Engineer: A phenylalanine on one of the target's strands sits in a hydrophobic patch beside a helix. The target is a DNA polymerase III subunit alpha C-terminal domain-containing protein from unclassified Candidatus Omnitrophota, and the binder is a nanobody, numbered sequentially.

Target: MDEVQSRFTRAISIDLQTAGLEIDTLKQIQQILVNHRGKTPVYINFRDHQGKAAVINSGDRFRVVASDTLMLELEKIAGENSVKIT

Starting binder: QVQLQESGGGLVQAGGSLRLSCVASGRISSGSLDVWFRQAPGKERKFVAAIVGTLTIDAESVKGRFTISRDNAKNTVHLQMNSLKPEDTAVYYCHSLDFYTFEHYWGKGTQVTVSS

Computed backbone of the complex, before any changes:
Amino acid sequence: MDEVQSRFTRAISIDLQTAGLEIDTLKQIQQILVNHRGKTPVYINFRDHQGKAAVINSGDRFRVVASDTLMLELEKIAGENSVKIT
Amino acid sequence: QVQLQESGGGLVQAGGSLRLSCVASGRISSGSLDVWFRQAPGKERKFVAAIVGTLTIDAESVKGRFTISRDNAKNTVHLQMNSLKPEDTAVYYCHSLDFYTFEHYWGKGTQVTVSS
């Protein structure tokens, strides 16, 4: 399951709400990504309560293995349904 | 390597205004999160405002009074501070997080003192 999902995944997108955003949350996300290095790029979407968004590409240096473990770890920090595969 | 330098601090009367600037010596990409923090003597450093792309985030204590903005042509982030109160007295630090490299850059700080 995880191996097949990783082979077809073009990117992982993390949605972060700007309300209550803390630098410690970003540091935790960074550490999780570093612990799961691989080939799948990561995008971070910052959203406000009105739905306005800014998208940041984490670049080639922070590519990950798109596994269920990674998705669960990220969702613990960024919230339920905050991590999507595209 | 990015180096940040704050300016625009000083002494101001309560109710007054100041405009802080944070100039980067290297490239600030559109993919960075730029933040103003402040630290009063003996207190922890506290979030004030942040900008990422076109989105701004304000701490509740400064909402409606402070405005963060970015001038990409000048590699500069600004903090417009209006209706200043004595409790705004602090050293103000700019901070940039580069999401491409996950590198953190800090300025050395600029003192803001608001007298009653």

Analyst: That is target Phe46, met by binder Val52 and Leu55 in CDR2 and Phe99 in CDR3. All structures and outcomes here are computed, with none confirmed by measurement.

Engineer: Would Gly31Leu, in CDR1, improve on the starting design?

Analyst: No, it is a predicted setback. The glycine has no stable target contact, and the leucine variant cannot be placed reliably, so the cause is unclear.

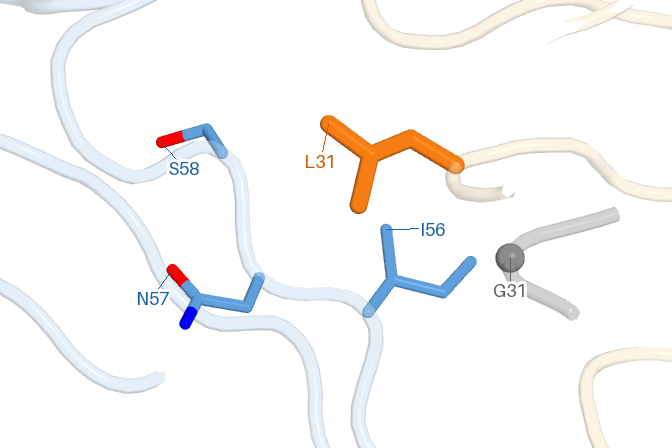
Gly31Leu near target Ile56, Asn57 and Ser58, with the old side chain gray, the new orange and the target blue. The close-ups each come from a single predicted structure, whose polar contacts are dashed; the text follows the consensus of the predictions, so the two can differ.

Engineer: Would Leu55Trp + Phe102Leu be worth keeping?

Analyst: No, predicted binding declines. Binder Leu55 lies against target Phe46 and Lys52 through Ala54. Binder Phe102, in CDR3, meets target Gln30, Leu33 and Phe62. The new pose is uncertain, and either change could be responsible.

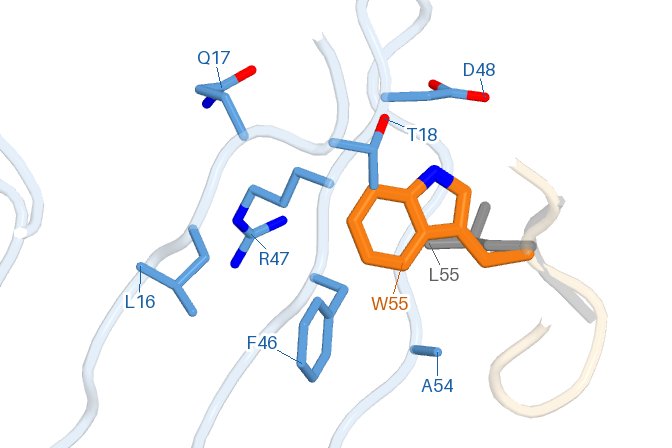
Leu55Trp laid onto the earlier pose, near target Thr18, Phe46 and Ala54.

Engineer: Say we introduce Thr101Met in CDR3. Gain, loss or no real change?

Analyst: No real change is predicted, though the pose is doubtful. The threonine only grazes target Arg61 and Phe62, so there may be little to lose.

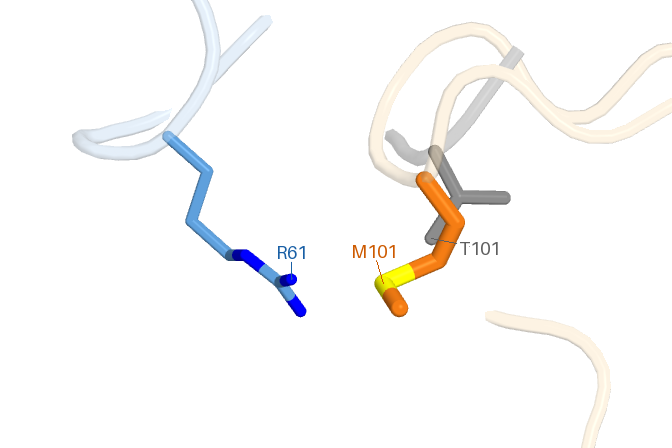
Thr101Met near target Arg61.

Engineer: Does Gly31Tyr + Phe99Ala at least match the running best?

Analyst: No, it is expected to fall short, with no dependable pose. Alanine removes the ring covering target Ile44, Phe46 and Ile56, a plausible cost, but the tyrosine may contribute too.

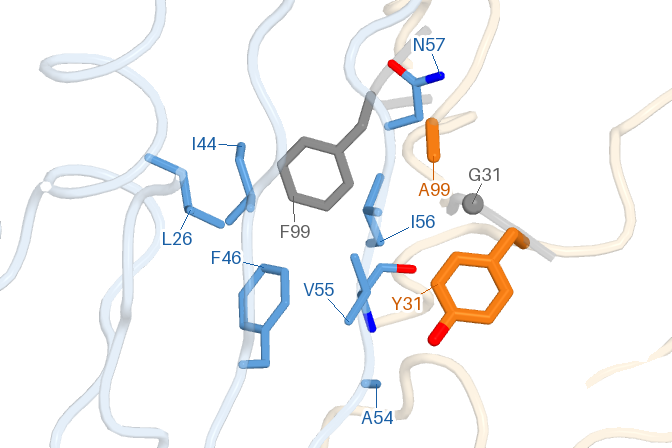
Gly31Tyr + Phe99Ala laid onto the earlier pose, near target Ile44, Phe46 and Ile56.

Engineer: What is the expected outcome of Phe99Tyr?

Analyst: Likely impaired. The placement is unreliable, but I infer that the hydrophobic patch accommodates an added hydroxyl poorly, since burying one without a partner is costly.

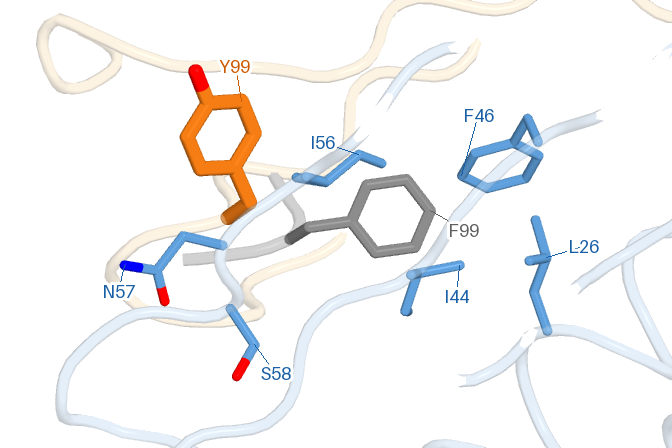
Phe99Tyr near target Ile44, Phe46 and Ile56.

Engineer: Is Gly31Gln likely to make the binder stickier?

Analyst: Yes, far stickier in the prediction, and it becomes the running best. Where glycine offered nothing steady, glutamine rests against target Ile56 and hydrogen-bonds to the backbone of target Asn57. That bond, which a leucine side chain cannot make, may explain the difference.

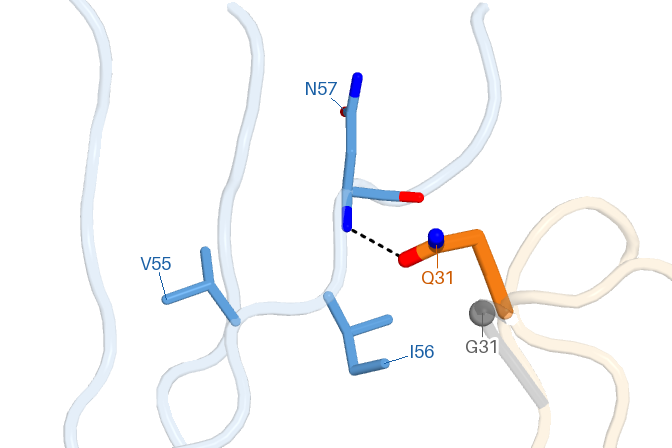
Gly31Gln near target Val55, Ile56 and Asn57.

Engineer: Would Leu97Val, in CDR3, improve on that?

Analyst: No, it is a predicted lateral move and is left out. Leucine presses against target Leu26, whereas the shorter valine just brushes it and Ile23. Binder Leu55 also loses target Arg47. Both contacts seem dispensable.

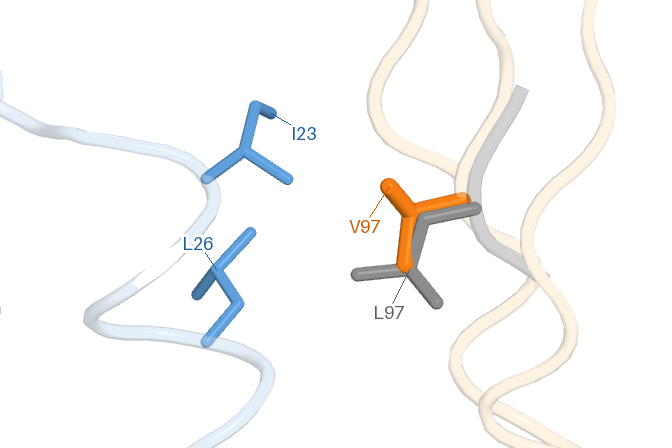
Leu97Val near target Ile23 and Leu26.

Engineer: Would Leu55Val + His104Asn be worth adopting?

Analyst: No, predicted binding declines sharply. Valine keeps target Ala53 and Ala54 but loses Phe46, Arg47 and Lys52. In CDR3, asparagine trades contact with target Lys27 for a hydrogen bond to Gln30. Binder Leu97 and Phe99 also leave target Leu26. New contacts elsewhere apparently cannot compensate, though neither change is isolated.

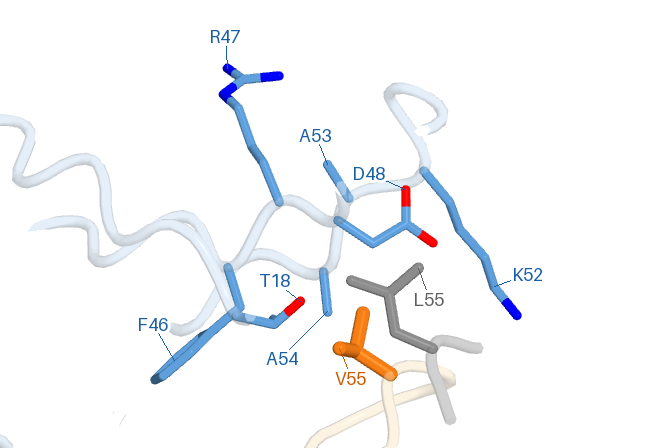
Leu55Val near target Phe46, Arg47, Lys52, Ala53 and Ala54.

Engineer: Gain, loss or neither for Gly53Ser + Phe99Val?

Analyst: A large predicted loss, without a trustworthy pose. Binder Gly53, in CDR2, only skims target Ala54, while Phe99 spans target Leu26, Ile44, Phe46 and Ile56. Valine is probably too short for that, though serine may share the blame.

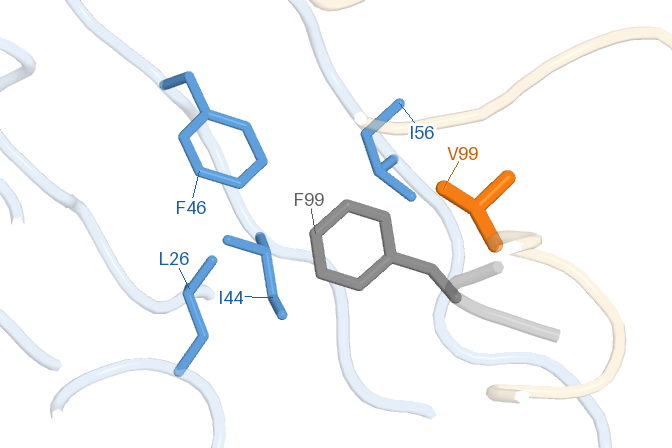
Phe99Val near target Leu26, Ile44, Phe46 and Ile56.

Engineer: Does Thr54Ser + Leu55Arg + Phe99Trp hold level with the running best?

Analyst: No, it is predicted to fall far short. Binder Thr54 has a backbone hydrogen bond with target Lys52, and the other two positions flank target Phe46. Added charge or bulk could disturb that fit, but the pose is too uncertain to say.

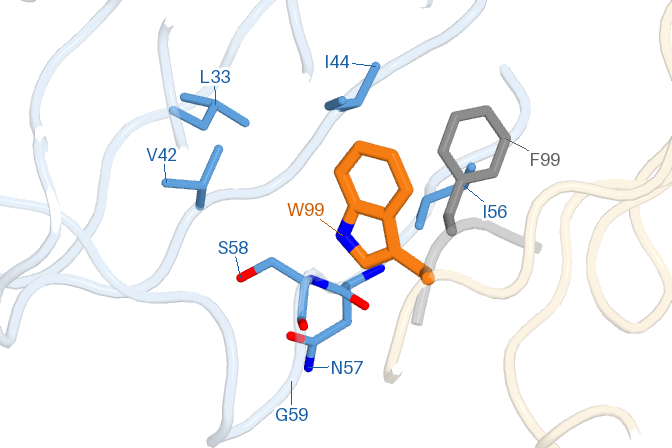
Phe99Trp near target Ile44, Ile56 and Gly59.

Engineer: What do you expect from Val52Gly + Phe99Met + Thr101Tyr?

Analyst: Likely much impaired, with no settled placement. Binder Val52 and Phe99 both cover target Phe46 and Ile56, so losing one side chain and the other's ring may strip that patch. The tyrosine's part is unknown.

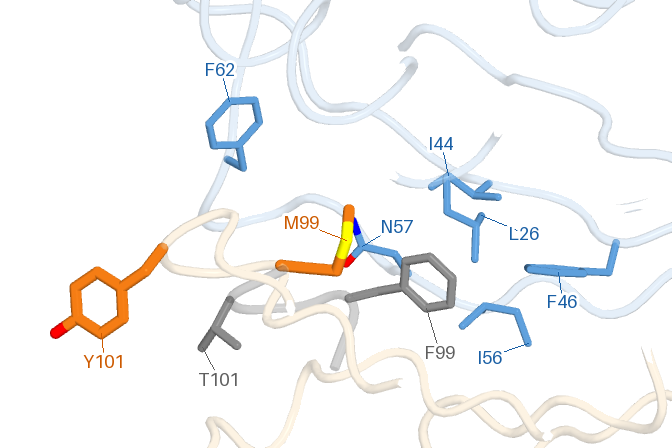
Phe99Met + Thr101Tyr near target Phe46, Ile56 and Phe62.

Engineer: Is Tyr100Gly + Phe102Asn likely to be stickier?

Analyst: No, it is predicted to be far less sticky, and its pose is unresolved. The binder gives up one ring against target Gly59 and another against Gln30, Leu33 and Phe62. Small, polar asparagine probably suits that largely hydrophobic spot poorly, though glycine could also loosen CDR3.

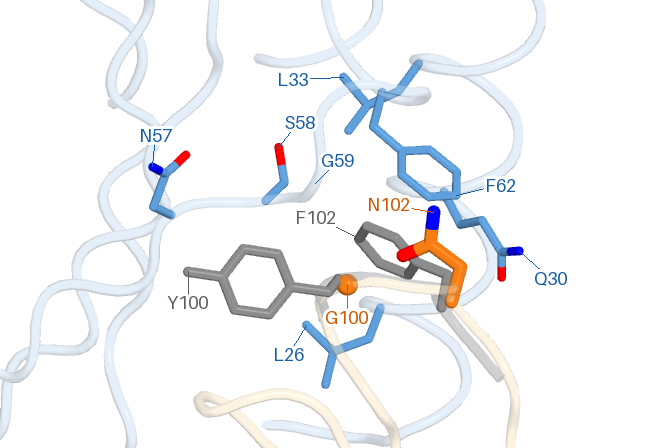
Tyr100Gly + Phe102Asn laid onto the earlier pose, near target Gln30, Leu33, Gly59 and Phe62.

Engineer: Would Ile28Leu + Phe102Trp improve on the running best?

Analyst: Yes, it is a predicted improvement, and both carry forward. Tryptophan keeps phenylalanine's contacts, including the backbone hydrogen bond to target Gln30. It also reaches target Leu26, Ile29 and Ile44 and hydrogen-bonds to Ser58. Binder position 28, in CDR1, has no lasting contact either way, so the larger ring is the likelier cause, though not isolated.

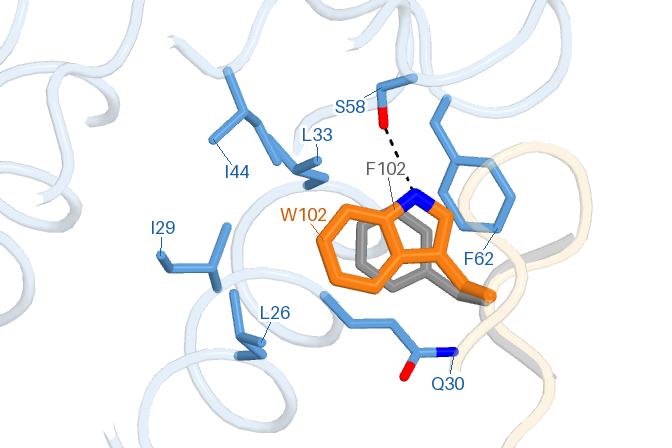
Phe102Trp near target Leu26, Ile29, Gln30, Leu33, Ile44, Ser58 and Phe62.

Engineer: Would Ser32Val + Tyr100Thr + Thr101Asp be worth keeping?

Analyst: Yes, predicted binding improves, and all three stay. Valine gives CDR1 a faint new contact with target Ile56, threonine touches target Gly59 more lightly than tyrosine, and aspartate grazes target Arg61 and Phe62. Binder Val52 gains target Ala54. Opposite charges near Arg61 might help, but these light contacts do not clearly explain the result.

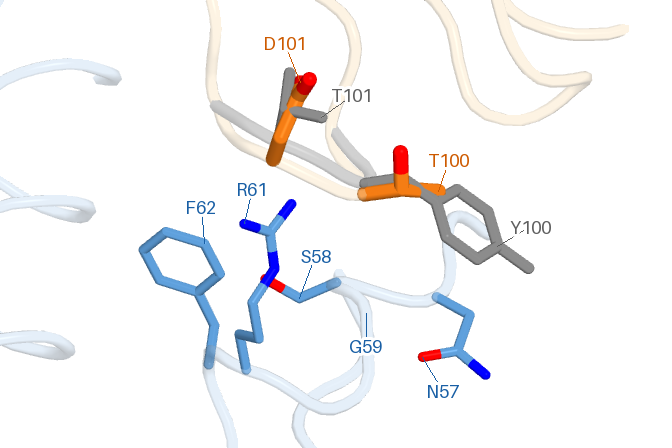
Tyr100Thr + Thr101Asp near target Gly59, Arg61 and Phe62.

Engineer: Gain, loss or neither for His104Phe?

Analyst: No real change is predicted, so the running best stands. Phenylalanine keeps histidine's contact with target Lys27 and adds Ile23, apparently too little to matter.

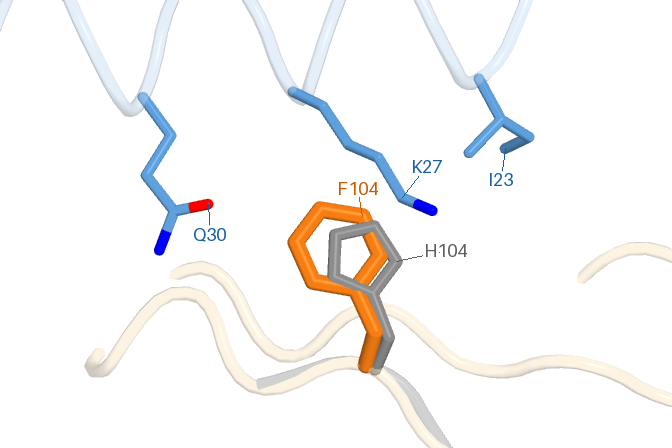
His104Phe near target Ile23, Lys27 and Gln30.

Engineer: Does Leu97Val + His104Phe at least match the running best?

Analyst: Yes, it is predicted to surpass it, and both are kept. Valine eases off target Leu26, while phenylalanine now covers it along with Ile23 and Lys27. Binder Gln31 also settles against target Asn57. Each change alone looked neutral, Leu97Val on an earlier design, so the smaller residue may make room for the ring.

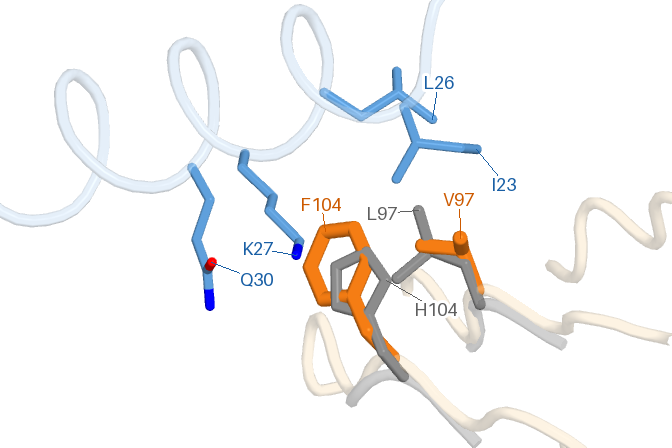
Leu97Val + His104Phe near target Ile23, Leu26 and Lys27.

Engineer: What is the expected outcome of Leu33Val + Gly53Arg + Phe99Leu?

Analyst: Likely impaired. In CDR1, valine exchanges faint contacts with target Ile23 and Leu26 for Phe46. Arginine lies against target Ala54 and hydrogen-bonds to the Val55 backbone. But leucine at binder position 99 keeps only target Phe46 and Ile56, losing Leu26, Ile44 and a backbone hydrogen bond with Gly59. I suspect those losses outweigh the additions.

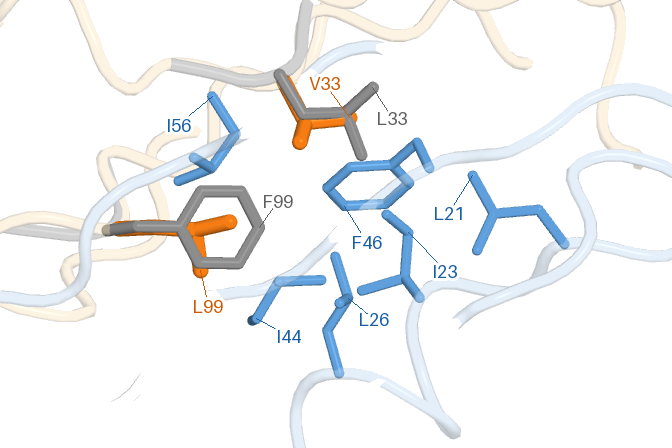
Leu33Val + Phe99Leu near target Leu26, Ile44, Phe46 and Ile56.

Engineer: Which design is best overall?

Analyst: The one carrying Ile28Leu + Gly31Gln + Ser32Val + Leu97Val + Tyr100Thr + Thr101Asp + Phe102Trp + His104Phe. It is predicted to bind far better than the start, with a confidently modelled interface.

Final binder: QVQLQESGGGLVQAGGSLRLSCVASGRLSSQVLDVWFRQAPGKERKFVAAIVGTLTIDAESVKGRFTISRDNAKNTVHLQMNSLKPEDTAVYYCHSVDFTDWEFYWGKGTQVTVSS

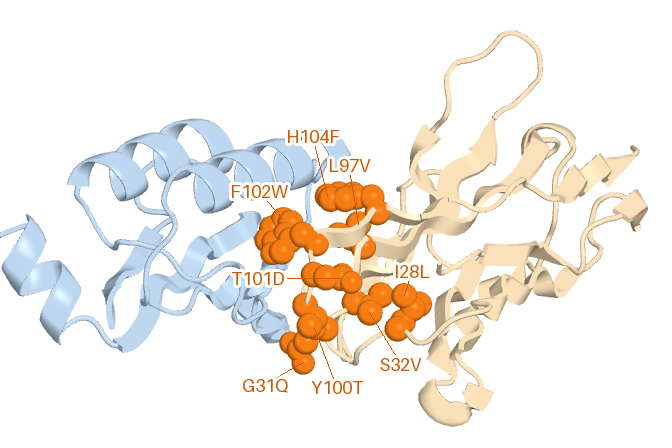
The whole final complex, target pale blue and binder pale orange, with side chains that differ from the start as orange spheres.

Engineer: What does this target want from a binder?

Analyst: The predictions favor a hydrophobic core with hydrogen bonds around it. Binder Phe99 covers target Leu26, Ile44, Phe46 and Ile56, with binder Val52 and Leu55 also enclosing Phe46. Binder position 102 appears to suit tryptophan, reaching from the helix to target Ser58 and Phe62. Position 31 favors glutamine, bonded to the target Asn57 backbone. Phenylalanine at 104, paired with valine at 97, covers the helix at target Ile23, Leu26 and Lys27.

They disfavor leucine at binder position 31 and replacing Phe99: every variant that replaces it fares worse, although only tyrosine is tested alone. Variants that replace binder Val52 or Leu55, or shrink position 102, also lose ground, always alongside other changes.